# Antibody Fv edits against an archaeal winged-helix protein

The target is a ribonuclease R winged-helix domain-containing protein from Candidatus Heimdallarchaeota archaeon LC_3; the sequence used may be one domain of it.

Target: MSNQSNVFNLTNMAKIIYECLLKEVTPITAQELAEKLNLNMRSIRYGLRILIDKKLVFKYSNIKDMRKTLYCVLDDFSIISKFEIDLKLIL

Starting antibody, heavy then light variable domain, each numbered sequentially: VH: EVQLVESGGGLVQPGGSLRLSCAASGFTISNDHMHWVRQAPGKGLEWVAYIFALINFQSYADSVKGRFTISADTSKNTAYLQMNSLRAEDTAVYYCARMTPRRRGGPLEDYWGQGTLVTVSS VL: DIQMTQSPSSLSASVGDRVTITCRASQSIFSNVAWYQQKPGKAPKLLIYSTYGRASGVPSRFSGSRSGTDFTLTISSLQPEDFATYYCQQDYMTRLTFGQGTKVEIK

Predicted starting complex, target first:
Amino acid sequence: MSNQSNVFNLTNMAKIIYECLLKEVTPITAQELAEKLNLNMRSIRYGLRILIDKKLVFKYSNIKDMRKTLYCVLDDFSIISKFEIDLKLIL
Amino acid sequence: EVQLVESGGGLVQPGGSLRLSCAASGFTISNDHMHWVRQAPGKGLEWVAYIFALINFQSYADSVKGRFTISADTSKNTAYLQMNSLRAEDTAVYYCARMTPRRRGGPLEDYWGQGTLVTVSS
Amino acid sequence: DIQMTQSPSSLSASVGDRVTITCRASQSIFSNVAWYQQKPGKAPKLLIYSTYGRASGVPSRFSGSRSGTDFTLTISSLQPEDFATYYCQQDYMTRLTFGQGTKVEIK
């Protein structure tokens, strides 16, 4: 019997998506993630849903354009990431 | 203080097996990517494998895939490299390393052990 | 796997010289390049991560840059402690590849 705690049960696709997001300097869009991984958008969305449900990934949405939704592994990026995300969406 | 201590290196015949250990202190290995990197005498660095125990994910270099298995025992805070079907070209110093992912916050530092020598020779 | 072609394989330089080492990736890897320094008998040490970032405690004379798939480590004014071997390393997706290394020797 394994002596493991806190191990997340993820699909292979979700694991690969998570590995990619762990290396990102700034939050990225699903389209950017699909391009980096050479995966279709349906696979990306499904894997992100799994990761978000398990609270491993967080989304930061632009209410005006859902194509600009950003994904990141950090929950506690609140003050600086909110300003950085707002500036990125404006610029 | 972060420390990584490798053990288990030695002389082994071609076709033989050896298991390397990397005992970690100062951090919880399941929260980080734990790597093995080797360096043949007089040669450059070659990445071998990593494990990310938090999500049970392993990755291997093509040169070792199918022969080497990386694992972790989180209760002992120790990573392992099981090496089977050893060849002369596997002769190297083997380092374990915590290569810092940028996204985890804090100061960006890597940590390496001092290395353990594996010699594959008849 | 992604090839990292590093040049030159060795160079001779004097204290105070500007040193440039380059590394070319065989495909787009965005900014997923690190640079390591290694002295004889020692484990490698991280200098630069994500193309541009200096690791903790690394002097400001070390810098990184990128043009497409070409990556550069620059030492602006070489110091006696900088004589070592330098490696680029890609960590794009789930596999890592080192360049073959550049030995920086005293002239």
């Amino acid at each position: 019997m394994s002596n493991q705690s806190n191990v997340f049960n993820l699909t292979n696709m979700a694991k690969i998506i998570y590995e990619c997001l762990l290396k990102e300097v700034t939050p990225i869009t699903a389209q950017e993630l699909a391009e980096k991984l050479n995966l279709n958008m349906r696979s990306i969305r499904y894997g992100l849903r799994i990761l978000i449900d398990k609270k491993l990934v967080f989304k930061y949405s632009n209410i005006k354009d859902m194509r600009k939704t950003l994904y990141c592994v950090l929950d506690d990026f609140s003050i600086i990431s909110k300003f950085e995300i707002d500036l990125k969406l404006i610029l | 203080e972060v420390q990584l201590v490798e053990s288990g290196g030695g002389l082994v015949q071609p076709g033989g097996s050896l298991r390397l250990s990397c005992a970690a202190s100062g951090f919880t290995i399941s929260n980080d990517h734990m790597h093995w990197v080797r360096q043949a005498p007089g040669k450059g660095l070659e990445w071998v494998a990593y494990i990310f125990a938090l999500i049970n994910f392993q990755s291997y270099a093509d040169s070792v895939k199918g022969r080497f298995t990386i694992s972790a025992d989180t209760s002992k805070n120790t990573a392992y490299l099981q090496m089977n079907s050893l060849r002369a070209e596997d002769t190297a110093v083997y380092y374990c390393a915590r290569m810092t992912p940028r996204r985890r916050g804090g100061p960006l530092e890597d940590y390496w052990g001092q290395g353990t020598l594996v010699t594959v020779s008849s | 796997d992604i090839q990292m072609t590093q040049s030159p394989s060795s160079l001779s330089a004097s204290v105070g010289d500007r040193v440039t080492i380059t590394c070319r990736a065989s495909q787009s890897i965005f900014s997923n390049v690190a640079w390591y320094q290694q002295k004889p008998g020692k484990a490698p040490k991280l200098l630069i991560y994500s193309t541009y970032g200096r690791a903790s405690g690394v002097p400001s004379r070390f810098s990184g840059s990128r043009s497409g798939t070409d990556f550069t480590l620059t030492i602006s004014s070489l110091q006696p402690e900088d004589f070592a071997t330098y490696y680029c390393q890609q960590d794009y997706m789930t596999r890592l590849t080192f360049g073959q290394g550049t030995k920086v020797e005293i002239k």

All structures and binding effects here were computed, not measured, and only experiments could confirm them.

1. Trial 1 combined heavy p.His33Leu in CDR-H1 with heavy p.Pro101Asn in CDR-H3. The pair was predicted to destabilize the complex by a wide margin, so the starting design stayed the incumbent. Heavy His33 had hydrogen-bonded to target Glu19 and rested against it, while heavy Pro101 only grazed target Leu22. The variant had no reliable modelled pose. A likely factor is that leucine cannot hydrogen-bond to the acidic Glu19 through its side chain, although the trial does not separate the two edits.

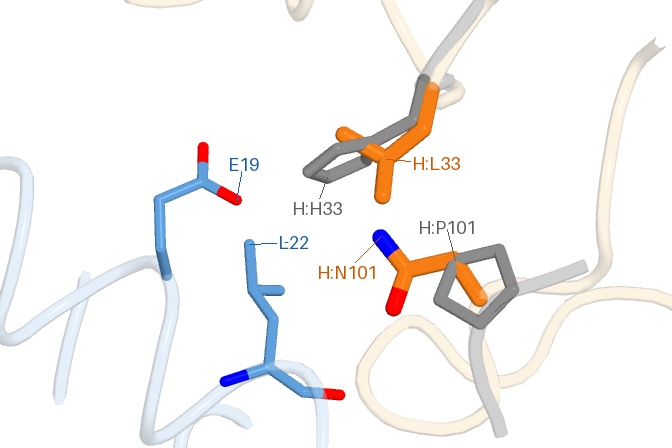
Heavy p.His33Leu and p.Pro101Asn laid onto the earlier pose, near target Glu19 and Leu22; old side chains are gray, new ones orange and target residues blue. The close-ups each come from a single predicted structure, whose polar contacts are dashed; some don't hold up in repeat predictions, and the text doesn't count them.

2. Trial 2 brought together two CDR-H2 edits, heavy p.Ile55Leu and heavy p.Phe57Val. Computed binding went down sharply, and the incumbent was kept. Heavy Ile55 had sat against target Leu10, Lys15 and Tyr18, with its backbone hydrogen-bonded to Lys15; heavy Phe57 had covered target Lys15, Ile16 and Glu19. No dependable pose replaced these contacts. Valine is smaller than phenylalanine and may have left part of that surface uncovered, but the leucine could equally have contributed.

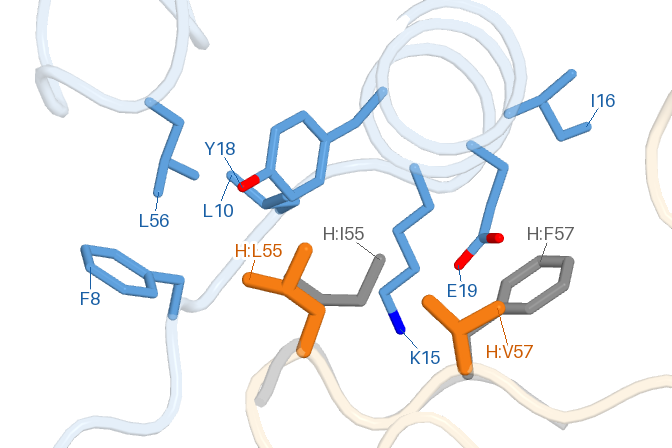
Heavy p.Ile55Leu and p.Phe57Val laid onto the earlier pose, with target Leu10, Lys15, Tyr18 and Glu19 among the residues drawn.

3. In trial 3 the edits were heavy p.Phe57Arg in CDR-H2 and light p.Tyr92Gln in CDR-L3. The variant ranked far worse than the incumbent, which did not change. Heavy Phe57 had lain over target Lys15, Ile16 and Glu19, and the side chain of light Tyr92 had hydrogen-bonded to the backbone of target Lys36. The new contacts could not be modelled with confidence. Arginine may suit this patch poorly because its positive charge would come close to Lys15.

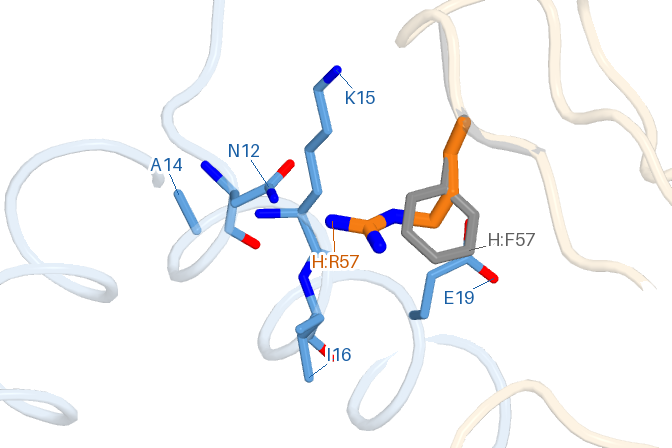
Heavy p.Phe57Arg laid onto the earlier pose, with target Lys15, Ile16 and Glu19 among the residues drawn.

4. Trial 4 paired heavy p.Leu54Val in CDR-H2 with heavy p.Arg103Phe in CDR-H3. The modelled interaction became much weaker, and neither edit was carried forward. Heavy Leu54 had rested on target Phe8 and shared a backbone-to-backbone hydrogen bond with it, while heavy Arg103 had lain along target Leu22. The variant's pose was unreliable. The earlier contacts do not explain so large a drop, since both replacements are hydrophobic and face hydrophobic neighbors.

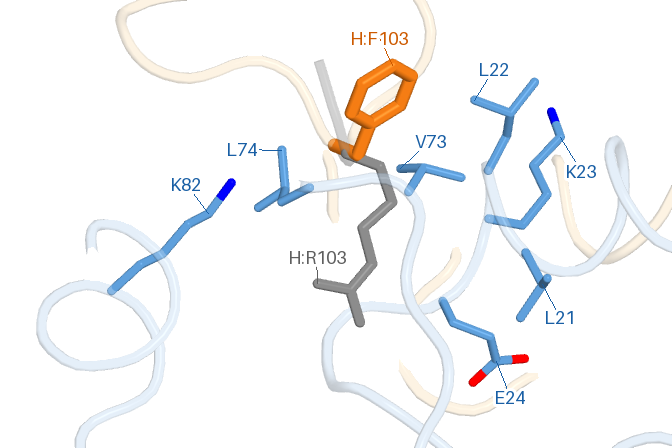
Heavy p.Arg103Phe, with target Leu22, Lys23 and Val73 among the residues drawn.

5. Trial 5 tested heavy p.His33Val in CDR-H1 alongside heavy p.Phe52Arg in CDR-H2. It was predicted to destabilize the complex strongly, leaving the starting design as the incumbent. Heavy His33 had served target Glu19, and heavy Phe52 had nestled against target Tyr18 and Leu22. No trustworthy arrangement emerged for the variant. Valine removes a polar side chain beside Glu19, and arginine puts a charge where an aromatic ring had met largely hydrophobic neighbors; either change could have hurt.

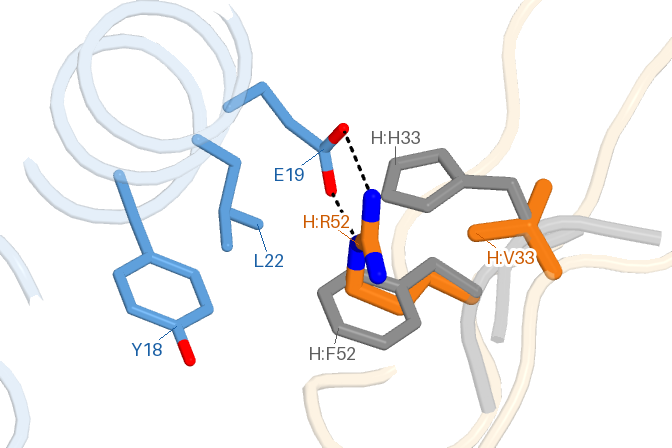
Heavy p.Phe52Arg and p.His33Val, near target Tyr18, Glu19 and Leu22.

6. The edits in trial 6 were heavy p.Tyr50Leu and heavy p.Phe57Ser, both in CDR-H2. Predicted binding was essentially unchanged, and the incumbent was retained. Heavy Tyr50 had hydrogen-bonded to target Glu19 and leaned on it, but Leu50 made no lasting target contact. Ser57 kept only a faint touch on target Lys15 and Glu19, and light Met93 lost its backbone hydrogen bond to target Lys23. The contacts do not explain why these losses cost so little.

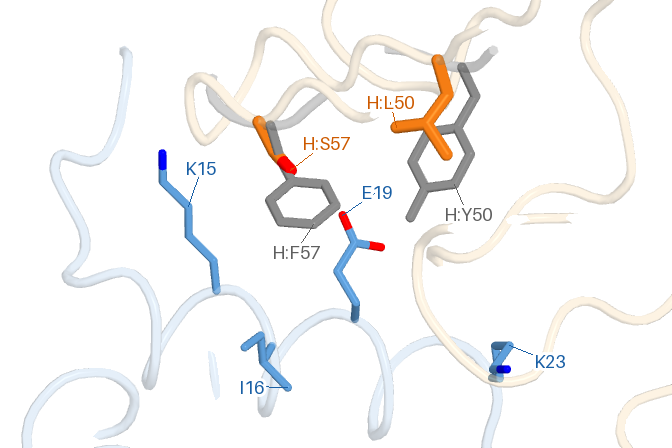
Heavy p.Phe57Ser and p.Tyr50Leu, near target Lys15, Ile16, Glu19 and Lys23.

7. Trial 7 joined light p.Phe30Trp in CDR-L1 to light p.Tyr92Gln in CDR-L3. Computed binding held level, so the starting design remained the incumbent. Trp30 kept the contact with target Lys36 and added one with target Cys20. Gln92 lost Tyr92's hydrogen bond to the Lys36 backbone. Elsewhere, the light Asn32 side chain gained a hydrogen bond to the backbone of target Lys23, and light Asp91 formed a salt bridge with that lysine. These gains may have offset the loss.

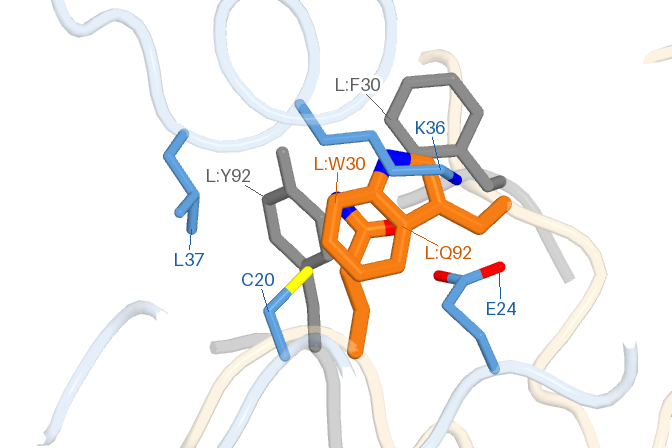
Light p.Phe30Trp and p.Tyr92Gln, near target Cys20, Glu24, Lys36 and Leu37.

8. Trial 8 put heavy p.Gly105Ser in CDR-H3 together with light p.Asn32Tyr in CDR-L1. The variant ranked better than the starting design and became the incumbent, carrying both edits forward. Ser105 merely brushed target Lys82. Tyr32, by contrast, settled against target Lys23, Glu24 and Lys36, with hydrogen bonds to Glu24 and Lys36, where Asn32 had made no steady contact. A larger aromatic side chain with a hydroxyl group plausibly suits this charged patch, though the gain belongs to the pair.

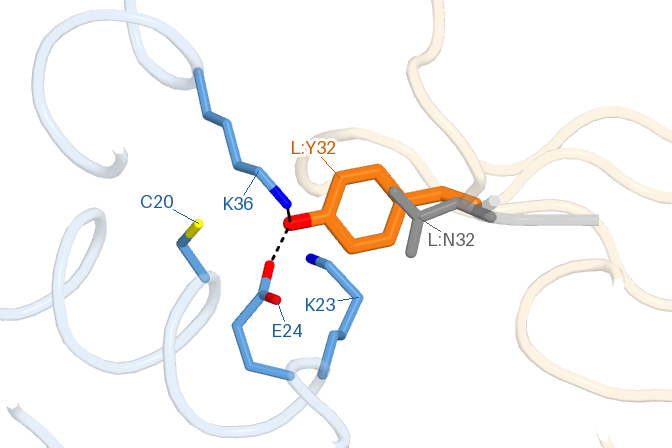
Light p.Asn32Tyr, near target Cys20, Lys23, Glu24 and Lys36.

9. Trial 9 changed heavy p.Phe57Asn in CDR-H2 and light p.Tyr32Val in CDR-L1. The modelled interaction weakened greatly, and the incumbent from trial 8 stood. In that design heavy Phe57 lay against target Lys15 and Ile16, while light Tyr32 engaged Lys23, Glu24 and Lys36. The variant offered no convincing pose. Valine has no side-chain group able to hydrogen-bond to Glu24 or Lys36, a probable handicap, but the Asn57 edit clouds the comparison.

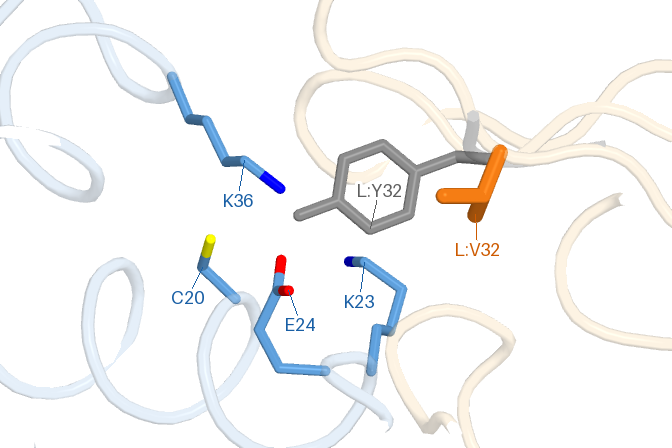
Light p.Tyr32Val laid onto the earlier pose, near target Cys20, Lys23, Glu24 and Lys36.

10. Two light-chain edits made up trial 10: p.Gly53Leu in CDR-L2 and p.Thr94Asn in CDR-L3. Together they were predicted to stabilize the complex, and both joined the incumbent. Leu53 reached target Val25, which Gly53 had not steadily contacted, and Asn94 kept Thr94's place beside target Glu19. Heavy Ile55 also gained contact with Glu19. Some contacts disappeared: heavy Phe57 with Ile16, the light Tyr32 hydrogen bond to Lys36, and the light Met93 backbone hydrogen bond to Lys23. The new hydrophobic contact at Val25 may have helped outweigh them.

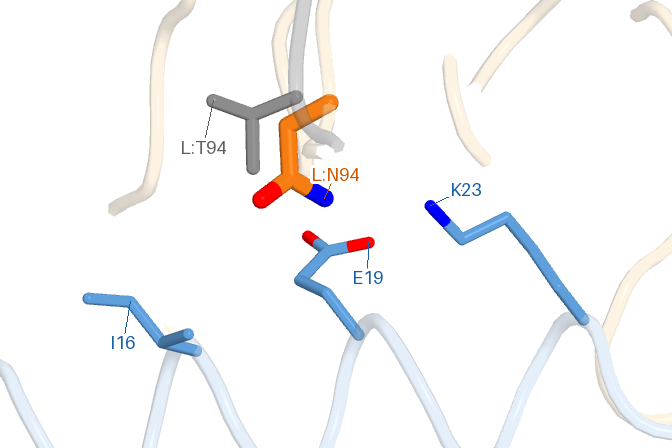
Light p.Thr94Asn, near target Ile16, Glu19 and Lys23.

11. Trial 11 featured heavy p.Met34Ile in CDR-H1 and light p.Phe30Tyr in CDR-L1. The variant ranked level with the incumbent and did not replace it. Heavy residue 34 had no steady target contact before or after. Light Tyr30 stayed against target Lys36, as Phe30 had. Keeping an aromatic ring there probably preserved the interaction.

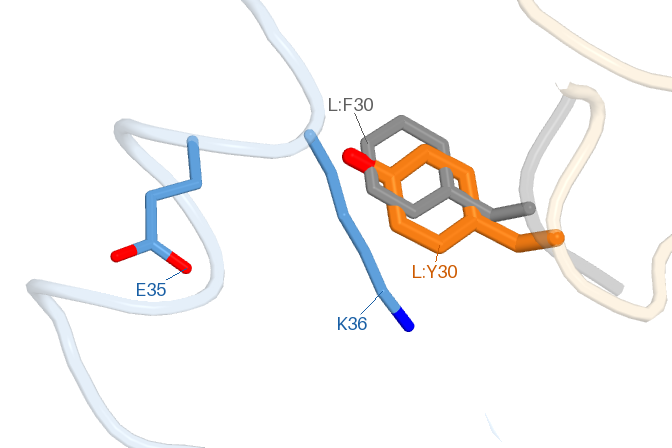
Light p.Phe30Tyr, near target Glu35 and Lys36.

12. Heavy p.Ile55Leu in CDR-H2 and light p.Phe30Asp in CDR-L1 formed trial 12. Computed binding fell heavily, and the incumbent was unchanged. Leu55 kept its backbone hydrogen bond to target Lys15 and its contacts with Tyr18 and Glu19, but lost those with Leu10 and the Lys15 side. Asp30 formed a salt bridge with target Lys36. The whole pose shifted, however, and heavy Leu54 came away from target Phe8 while light Tyr32 left Glu24. The added salt bridge evidently did not make up for the changes in the model.

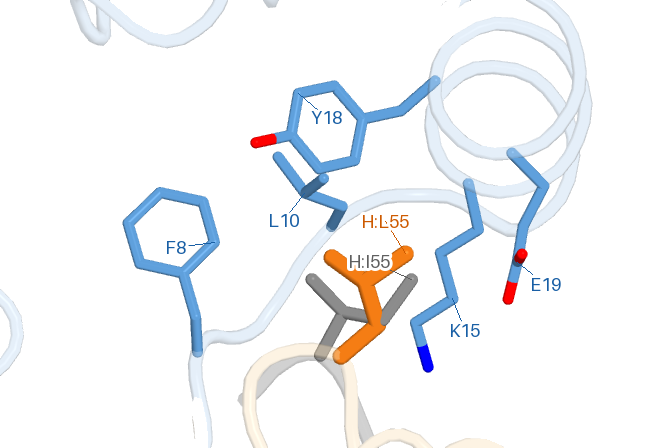
Heavy p.Ile55Leu, near target Phe8, Leu10, Lys15, Tyr18 and Glu19.

13. Trial 13 contained heavy p.Phe52Arg in CDR-H2 and light p.Leu53Ser in CDR-L2. It ranked far below the incumbent, which stayed in place. Heavy Phe52 had rested against target Tyr18 and Leu22, and light Leu53 against target Val25. The model gave no firm position for either replacement. Both edits put polar chemistry beside hydrophobic target residues, a plausible reason for the drop.

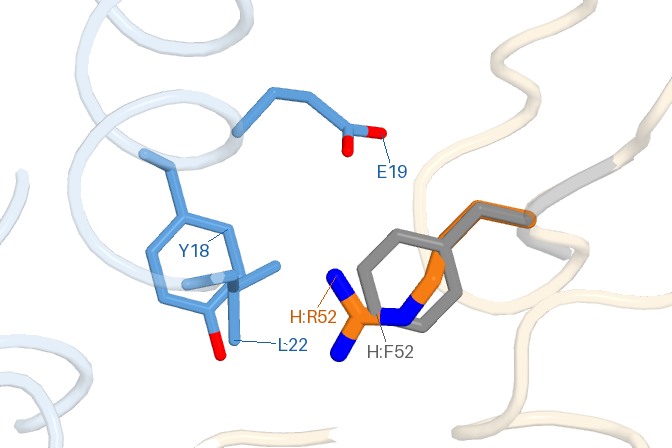
Heavy p.Phe52Arg laid onto the earlier pose, near target Tyr18, Glu19 and Leu22.

14. For trial 14 the edits were heavy p.Ile55Glu in CDR-H2 and light p.Ser50Phe in CDR-L2. The pair was predicted to destabilize the complex severely, and the incumbent was kept. Heavy Ile55 had touched target Leu10, Lys15, Tyr18 and Glu19; light Ser50 had made only marginal contact with Lys23 and Val25. No credible pose resulted. Glutamate would bring negative charge near Glu19 and Leu10, which may outweigh any attraction to Lys15.

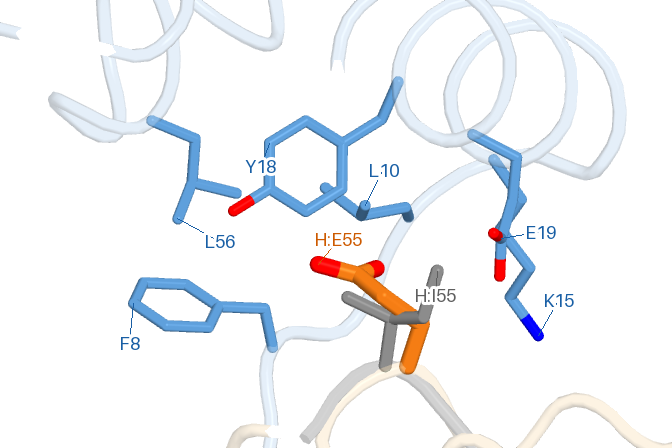
Heavy p.Ile55Glu laid onto the earlier pose, with target Leu10, Lys15, Tyr18 and Glu19 among the residues drawn.

15. Trial 15 coupled heavy p.Asn56His in CDR-H2 with light p.Tyr32Ala in CDR-L1. The modelled interaction became far weaker, and the incumbent remained. His56 retained the backbone hydrogen bond to target Lys15. Ala32 lost Tyr32's contacts with target Lys23 and Glu24, the pose shifted, and light Asn94 moved off Glu19. Light Met93 regained its backbone hydrogen bond to Lys23. Alanine's small side chain probably could not replace the tyrosine, though His56 may also have played a part.

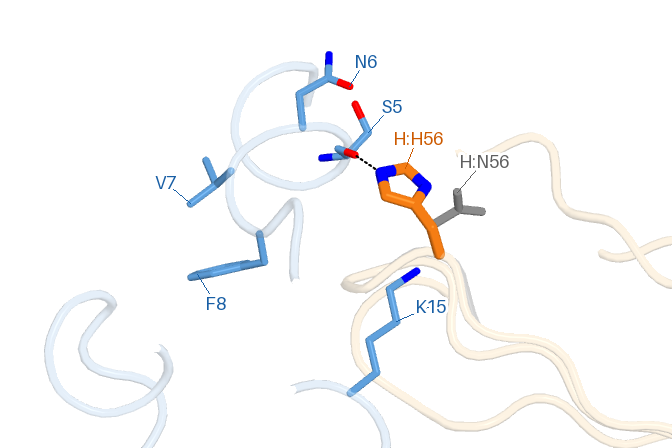
Heavy p.Asn56His, with target Asn6, Phe8 and Lys15 among the residues drawn.

The best-ranked design was the one from trial 10, carrying heavy p.Gly105Ser and light p.Asn32Tyr, p.Gly53Leu and p.Thr94Asn. Its predicted interface is only moderately certain.

Final design: VH: EVQLVESGGGLVQPGGSLRLSCAASGFTISNDHMHWVRQAPGKGLEWVAYIFALINFQSYADSVKGRFTISADTSKNTAYLQMNSLRAEDTAVYYCARMTPRRRSGPLEDYWGQGTLVTVSS VL: DIQMTQSPSSLSASVGDRVTITCRASQSIFSYVAWYQQKPGKAPKLLIYSTYLRASGVPSRFSGSRSGTDFTLTISSLQPEDFATYYCQQDYMNRLTFGQGTKVEIK

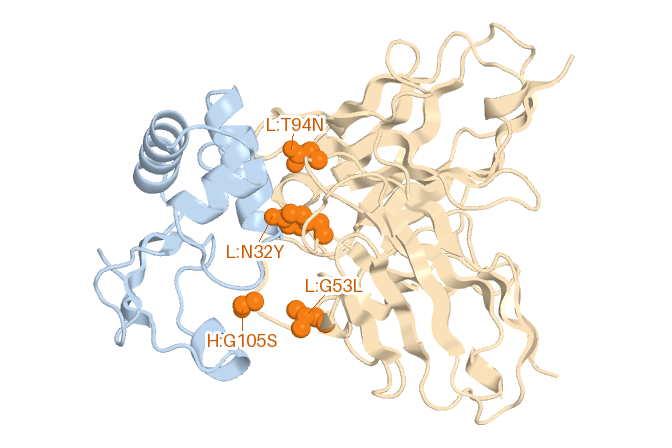
The whole final complex, with the target pale blue, the binder pale orange and the side chains that differ from the start shown as orange spheres.

**What this target wants from a binder**

The predictions favor a hydrophobic heavy CDR-H2 against target Leu10, Tyr18 and Leu22. Phe52 is best kept: arginine there was in two heavily losing pairs. Ile55 also looks sensitive, since leucine and glutamate appeared only in large losses, always with a partner edit. Phe57 is less clear: serine was tolerated beside Tyr50Leu, whereas valine, arginine and asparagine came in losing pairs.

Near target Glu19, a hydrogen-bonding side chain at heavy 33 is favored over leucine or valine, with the same doubt about partners. Tyr50 also contacts Glu19, yet its loss was tolerated in trial 6.

On the light chain, tyrosine at 32 is favored beside Lys23 and Glu24; valine and alanine each featured in large losses. Position 30 accepted phenylalanine, tyrosine or tryptophan near Lys36, while aspartate came with a large loss despite its salt bridge. Leucine at 53 offers a hydrophobic partner for Val25, and asparagine at 94 fits beside Glu19, but their benefit was seen only together. Tyr92 may be more replaceable, as glutamine was tolerated alongside Trp30. The main things to avoid are charge in the hydrophobic CDR-H2 contacts and small side chains at light 32.